Substitutions in a nanobody against mitochondrial ribosome-recycling factor

The target was the mitochondrial ribosome-recycling factor of Saccharomyces: MILTTARLNCRPVTVPRLFNRSFSQSFIILKKKSSTPTEKVEEDEIDVNELLKKAETQFKKTLEIQKQKMNEIKQGNFNPKVFNSLVFKNNRKFTDIATTSLKGKNALLITVFDPKDVKTVISGVLAANLNLTPERVPNNDLQLKVSLPPPTTESRLKVAKDLKRVFEEYKQSSLKDSLGTIRGSILKEFKSFKKDDAVRKAERDLEKLHKDYVNKLHDQFQKVEKSIVK

The starting nanobody, numbered sequentially along its chain, was: DVQLQESGGGLVQAGGSLRLSCAASGSILSMKMVGWWRQAPGKEREFVARILRSGSIDLADSVKGRFTISIDSAENTLALQMNRLKPEDTAVYYCFAVRDNPYWGQGTQVTVSS

In silico complex, binder last:
């Protein structure tokens, strides 16, 4: 262990200590008594490359969060689980006798597991006071279609506005999961490092990574927005 | 689309046993419900047994205690073990599954002779 600096000082390891270029003819096991041992404790905590990996992991999480929130906004009242709380005679749940899926943009499809339960499902949906009327699907004795009211122009504009608000929030805001907050947090951690070329490169790499994920966030938003405008 | 294919049907004497199997082109564990229906000559198709996604099992009263329904997740197959078969069990047996839509197999003949 070559130990000469007060702060970095030791350790341990028997490494490296000969910046001075004195050479000798024999192998010398150098046991320098340094008046100040060298410690590398702070440099062992986090590598700059690990911080870049941490940033990308957090950026990927932000993409998943935005995807989930935008799907929720897009669905609005088109929830295939709307009937799952219905309970029928003998404490049978809706999910025990049927399932609901989306059918196109303006309908739900109820698939009943047994034709004997179709009338029960119709009666239960009508009794739920949801203003939804199940209709039998022609030539299919197991399926019912529930038409939903078409969205108004005002409701589509509100959805588009809400989607844009979510995009802007996850791009740059005070939210801990916004791309801007994540970038700022990682830049703050870089300040604990000695400012050298490796750290400067890592900062540039973070900026490129952040820009790439802003573009991905924007693409995700545009795909959902385009499906609404149509 | 899910394709279902039954096997294991045949001729058996009363009191005997058969095991039906149904192979699916998609994951059986992803289905909301899987089961067996049967249709005897001149009769309407009738429920035999089912497994819900929750794991809950229902059997028709006429087969309780004699038939067992199960999933082999490793083979991705649905099975119906039929014991103490009666002539009244003679029918075409259909594998049936629901994901978003209902899916039927082609059927396999079970004949129980007296």
């Amino acid at each position: 262990m070559i130990l000469t600096t007060a702060r970095l000082n030791c350790r341990p390891v028997t490494v490296p200590r000969l910046f001075n270029r004195s050479f000798s003819q024999s192998f010398i096991i150098l046991k320098k008594k340094s008046s100040t041992p060298t410690e590398k404790v702070e440099e062992d905590e986090i590598d700059v490359n690990e911080l870049l990996k941490k940033a990308e992991t957090q950026f990927k999480k932000t993409l998943e969060i935005q995807k989930q929130k935008m799907n929720e906004i897009k669905q609005g009242n088109f929830n295939p689980k709307v009937f799952n709380s219905l309970v029928f005679k003998n404490n049978r749940k809706f999910t025990d006798i049927a399932t609901t899926s989306l059918k196109g943009k303006n309908a739900l499809l109820i698939t009943v597991f047994d034709p004997k339960d179709v009338k029960t499902v119709i009666s239960g949906v009508l009794a739920a006071n949801l203003n939804l009327t199940p209709e039998r699907v022609p030539n299919n004795d197991l399926q019912l279609k529930v038409s939903l009211p078409p969205p108004t122009t005002e409701s589509r504009l509100k959805v588009a506005k809400d989607l844009k608000r979510v995009f802007e929030e996850y791009k740059q805001s005070s939210l801990k999961d916004s791309l801007g907050t994540i970038r700022g947090s990682i830049l703050k951690e870089f300040k604990s490092f000695k400012k050298d070329d490796a750290v400067r490169k890592a900062e540039r790499d973070l900026e490129k990574l952040h820009k790439d994920y802003v573009n991905k966030l924007h693409d995700q938003f545009q795909k959902v927005e385009k499906s609404i405008v149509k | 689309d899910v394709q279902l294919q039954e096997s294991g049907g045949g001729l058996v004497q009363a009191g005997g046993s058969l095991r039906l199997s149904c192979a699916a082109s998609g994951s059986i564990l992803s289905m909301k419900m899987v089961g067996w229906w049967r249709q005897a000559p001149g009769k309407e198709r009738e429920f035999v047994a089912r497994i819900l996604r929750s794991g809950s099992i229902d059997l028709a009263d006429s087969v309780k205690g004699r038939f067992t329904i199960s999933i082999d997740s490793a083979e991705n197959t649905l099975a119906l073990q039929m014991n103490r078969l009666k002539p009244e069990d003679t029918a075409v047996y259909y594998c049936f599954a629901v994901r978003d839509n209902p899916y039927w197999g082609q059927g396999t003949q079970v004949t129980v002779s007296s």

All structures and effects on binding described here were computed, not measured in a laboratory.

1. Judged against the starting design, F96K/D100G was predicted to diminish binding greatly. In the binder's CDR3, F96 had rested against target L142, while D100 had touched target S101 and hydrogen-bonded through its backbone to target T111. The variant could not be placed reliably. A charge beside leucine or a loop loosened by glycine might have been responsible, and the starting design remained the running best.

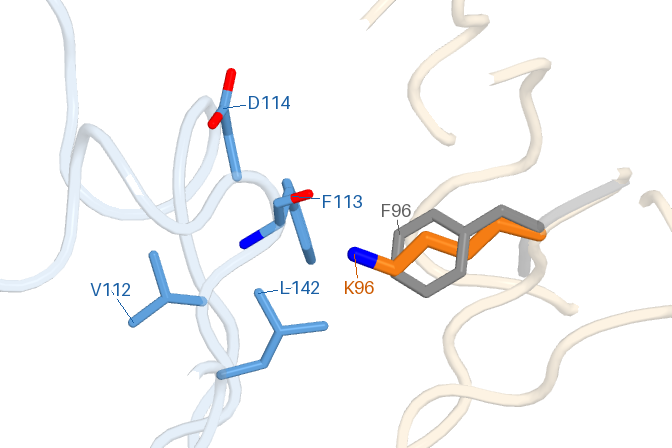
F96K, laid onto the earlier pose near target F113 and L142, with the old side chain gray, the new one orange and target residues blue. These views use one predicted model apiece and draw its polar contacts as dashes; the text counts only contacts that most of the models share.

2. R99L in the binder left predicted binding about as it was, and was not kept. Arginine and leucine alike only grazed target T99, suggesting that this CDR3 side chain contributed little directly. The hydrogen bond from binder K32 to target T99 disappeared at no evident cost.

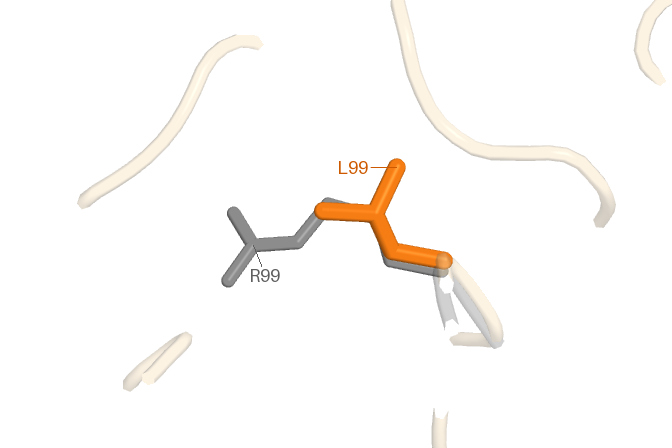
R99L, with no target residue close enough to be drawn.

3. N101Y/P102E was expected to weaken binding severely. In CDR3, N101 had hydrogen-bonded to target Q143, and P102 had nestled against target T111, L142 and Q143. No dependable binding arrangement emerged. Tyrosine may have been too bulky, or glutamate a poor replacement for a rigid, nonpolar ring, but their effects could not be separated.

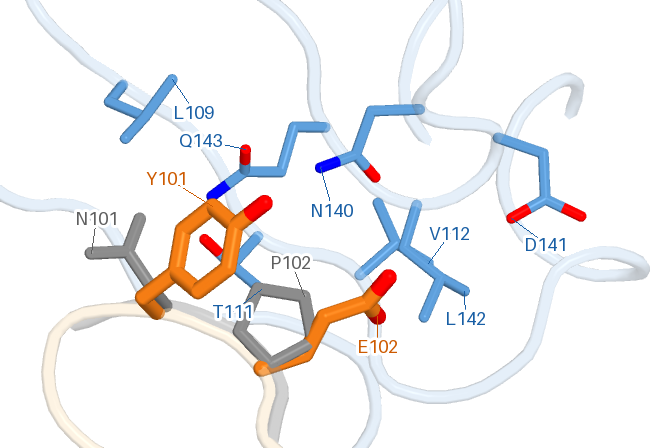
N101Y/P102E, laid onto the earlier pose near target T111, L142 and Q143.

4. In the prediction, L52F rendered the binder far less sticky toward the target. The CDR2 leucine had fitted against target D96 and F113, whereas the variant's placement was uncertain. Since phenylalanine is also hydrophobic, the likely problem was its larger, flatter shape.

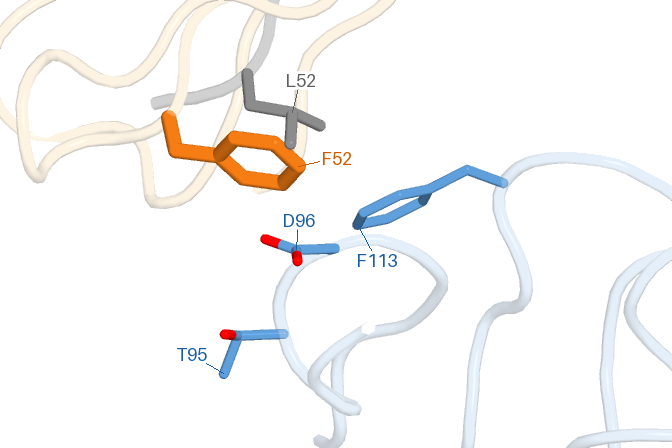
L52F beside target T95, D96 and F113.

5. With K32Y, predicted binding went down. The CDR1 tyrosine still lay against target T99 and F113 but lacked lysine's hydrogen bond to T99, and binder D100 lost contact with target S101. That hydrogen bond had vanished harmlessly in trial 2, so the ring's bulk or the disturbance in CDR3 seemed a likelier cause.

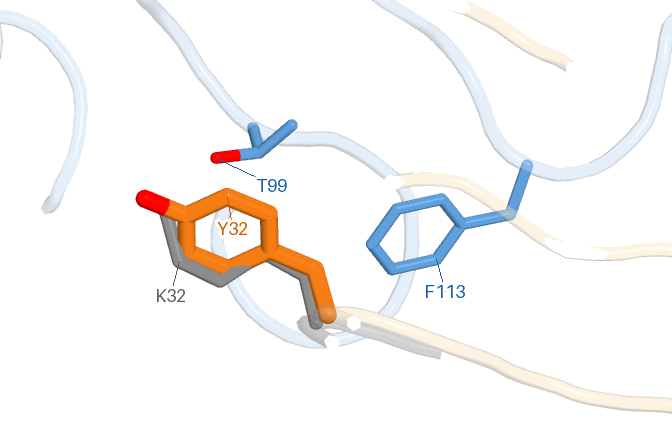
K32Y beside target T99 and F113.

6. Compared with the running best, the F96H/R99F variant was expected to bind more tightly. Where binder F96 had leaned on target L142, histidine hydrogen-bonded to the backbone of target F113, which a phenylalanine ring cannot do. The binder shifted, its framework W104 meeting target L142 and its W37 leaving target P115. Binder F99 only brushed target T99, making histidine the more plausible contributor, although neither substitution was tested alone. Both were carried forward.

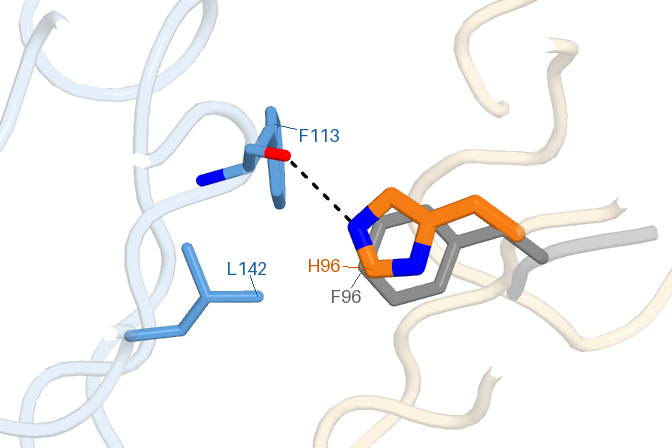
F96H beside target F113 and L142.

7. Judged against the new running best, L52K/H96Q conferred much poorer predicted binding, with no trustworthy pose. It replaced both the leucine lying against target D96 and F113 and the histidine bonded to the F113 backbone. Lysine might have seemed a partner for aspartate, but it may have suited the aromatic neighbor poorly. Glutamine can form hydrogen bonds, yet perhaps lacked the geometry of histidine's ring.

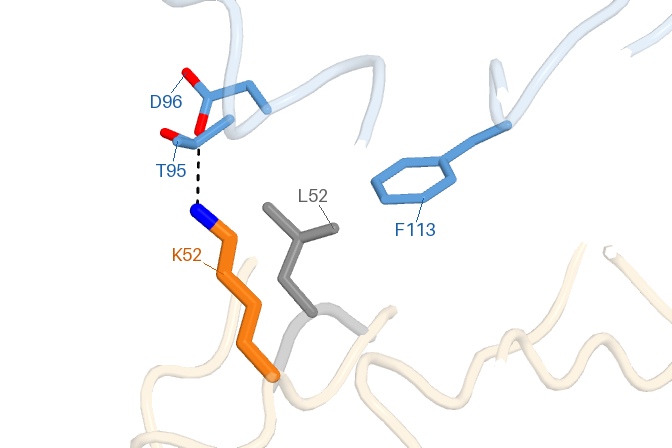
L52K beside target T95, D96 and F113.

8. K32R/P102F in the binder sharply weakened modelled binding. K32 had contacted target T99 and F113, and P102 had sat against target T111, L142 and Q143; the new contacts could not be established. Both side chains grew, so crowding was possible. As in trial 3, proline was replaced alongside another residue, leaving its own role unproven.

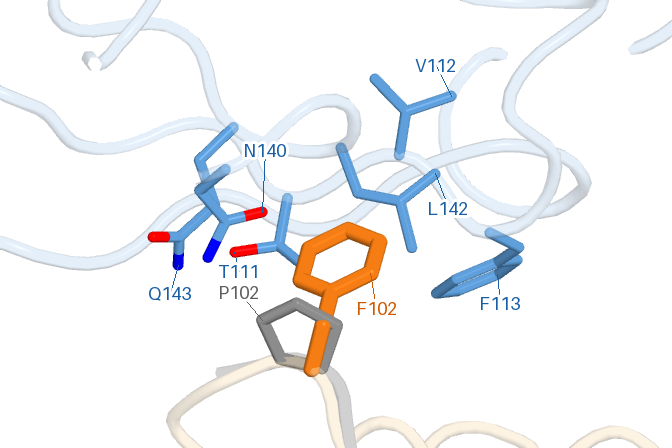
P102F, laid onto the earlier pose near target T111, L142 and Q143.

9. D100H was expected to leave binding essentially as it was, and was not adopted. Histidine preserved the contact with target S101 and the backbone hydrogen bond to target T111. Its backbone also bonded to target Q143, while binder K32 lost its bond to target T99. This position seemed to work largely through its main chain, without needing a negative charge.

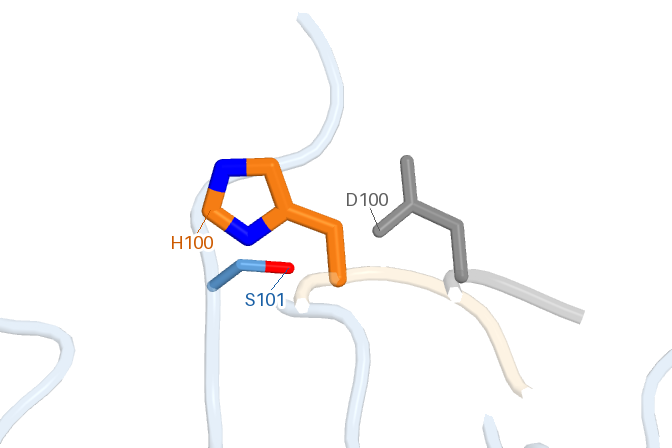
D100H beside target S101.

10. As modelled, R50N/V98I made the binder adhere far less well, and no convincing pose was found. In CDR2, R50 had hydrogen-bonded to the backbone of target D96, despite the nearby positive charge of target R92. In CDR3, V98 had pressed against target T111 and F113. Asparagine may have been too short to reach that backbone, or isoleucine too large for valine's space.

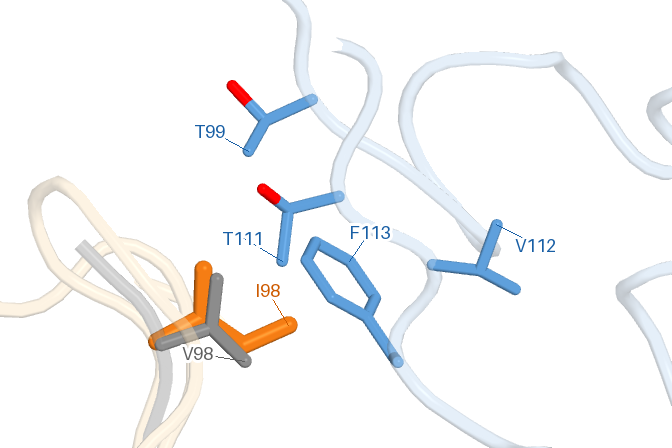
V98I, laid onto the earlier pose near target T99, T111 and F113.

11. With L52R/D100K, computed binding fell steeply. Long, positive side chains replaced the leucine against target D96 and F113 and the aspartate against target S101, leaving the binder without a reliable placement. Losing leucine's fit would have been consistent with trials 4 and 7, though the lysine could also have contributed.

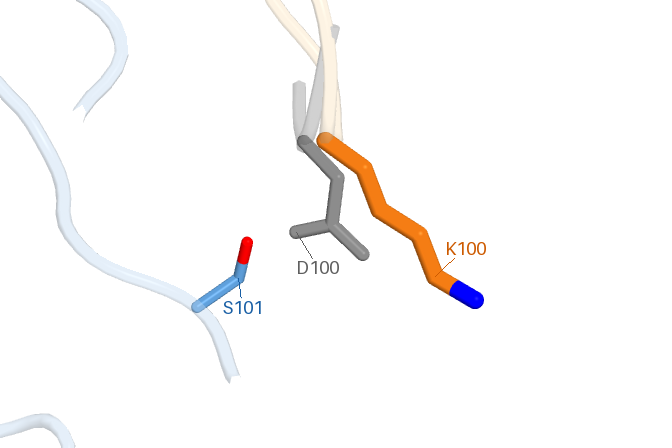
D100K, laid onto the earlier pose near target S101.

12. The R50L/D100G variant was expected to bind far more weakly than the running best. Its contacts were unresolved, but leucine's side chain could not have reproduced arginine's hydrogen bond to the backbone of target D96. Glycine removed the side chain beside target S101 and may have loosened the backbone that bonded to target T111. Either substitution could have accounted for the loss.

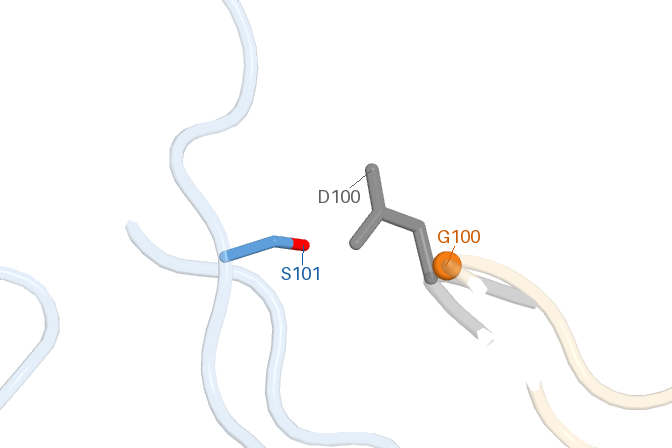
D100G, laid onto the earlier pose near target S101.

13. Judged against the running best, R53G conferred improved predicted binding and was carried forward. Neither arginine nor glycine at this CDR2 position held a lasting contact with the target. The binder settled differently, and its K32 lost the hydrogen bond to target T99. The contacts did not explain the gain.

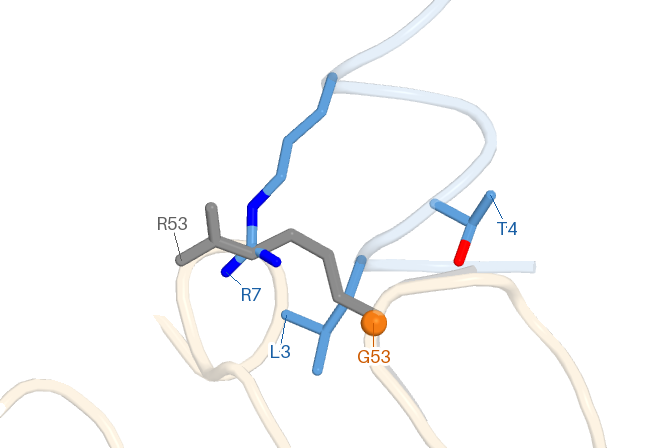
R53G, with the old binder laid onto the new pose and target L3, T4 and R7 drawn.

14. D100N/N101R in the binder greatly weakened predicted binding. In the running best, D100 touched target S101 and its backbone bonded to target T111 and Q143; asparagine retained only the bond to Q143. Binder N101 had also bonded to Q143, whereas arginine merely skimmed it and T111, and the pose moved. Together, the substitutions appeared to loosen CDR3's hold on the target's strands.

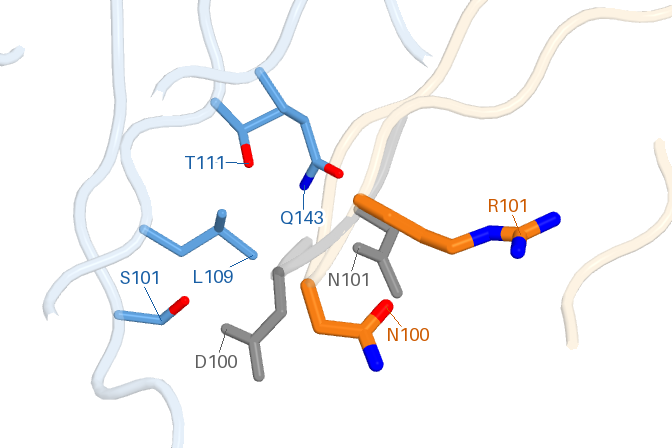
D100N/N101R beside target S101, L109, T111 and Q143.

15. G53V was expected to leave binding roughly unchanged, so glycine stayed. Valine likewise made no persistent contact with the target. Tolerance of a branched residue suggested that the gain in trial 13 came from removing arginine's length or charge, more than from glycine's flexibility.

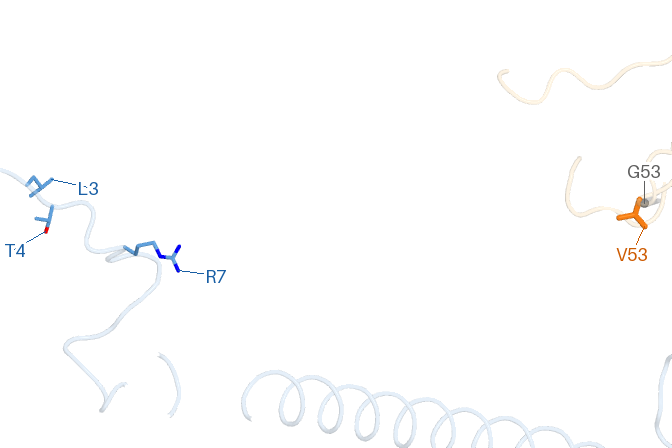
G53V with target L3, T4 and R7.

16. R50H rendered the binder much less sticky in the prediction. Histidine scarcely reached target D96, whose backbone had accepted arginine's hydrogen bond, and binder D100 lost its backbone bond to target T111. This substitution isolated position 50, as trials 10 and 12 had not. Arginine's reach and hydrogen bonding apparently outweighed any repulsion from target R92.

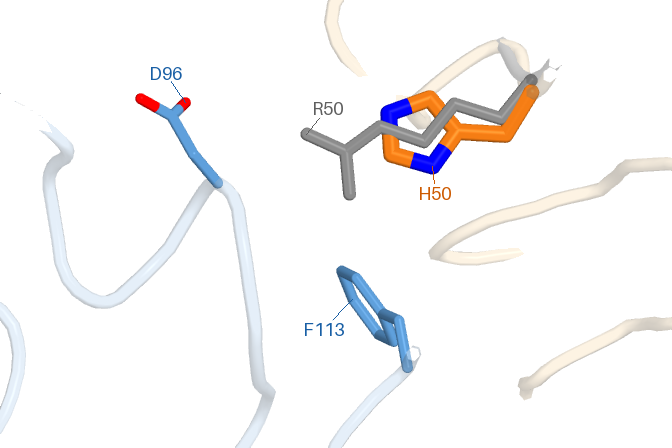
R50H beside target D96 and F113.

17. With L52N, modelled binding went down. Asparagine stayed against target D96 but lost target F113, and binder W104 parted from target L142. A new hydrogen bond from binder S56 to target D96 did not make up the difference. Taken with the other substitutions at position 52, this pointed to a need for a nonpolar side chain of leucine's size.

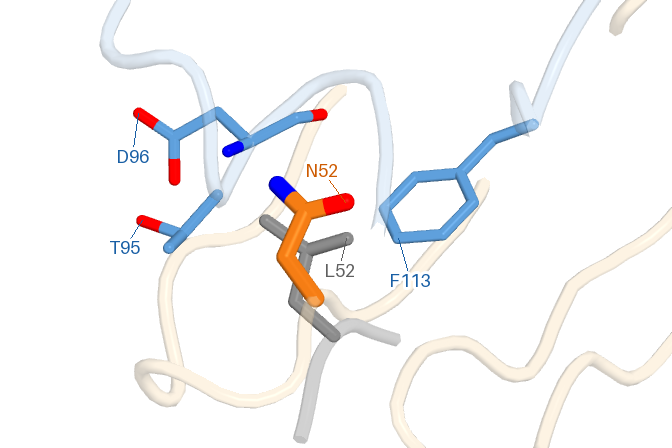
L52N beside target T95, D96 and F113.

The overall best design was the one from trial 13, carrying R53G/F96H/R99F. It was predicted to bind far better than the starting design, with moderate confidence in its modelled interface.

Its sequence was: DVQLQESGGGLVQAGGSLRLSCAASGSILSMKMVGWWRQAPGKEREFVARILGSGSIDLADSVKGRFTISIDSAENTLALQMNRLKPEDTAVYYCHAVFDNPYWGQGTQVTVSS

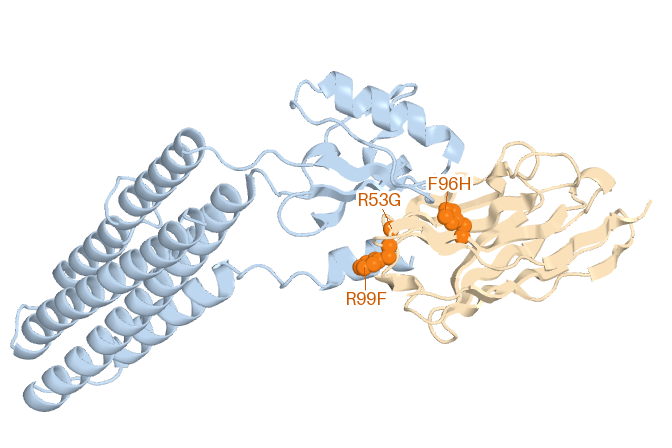
The final complex, with the target pale blue, the binder pale orange and the side chains changed by R53G/F96H/R99F as orange spheres.

The predictions favored a binder that surrounded the target's loop residue F113 with K32, M33, L52 and V98, and offered its backbone a hydrogen bond from H96. In CDR2, they favored a long hydrogen-bond donor, arginine, at position 50 to reach the backbone of target D96, and a medium-sized aliphatic residue, leucine, at 52. At binder position 53, glycine or valine was preferred to arginine.

Along the target's strands, the favored CDR3 bonded to target T111 and Q143 through the backbone at position 100, where aspartate or histidine served, and to Q143 through N101. Compact P102 and framework W104 covered target L142, while framework W37 met target D114. Binder position 99 appeared permissive.

The predictions disfavored tyrosine at binder position 32, histidine at 50, and an aromatic or polar residue at 52. They also disfavored variants that replaced V98, N101 or P102, put lysine or glutamine at 96, or put glycine, lysine or asparagine at 100, although those cautions rested only on paired substitutions.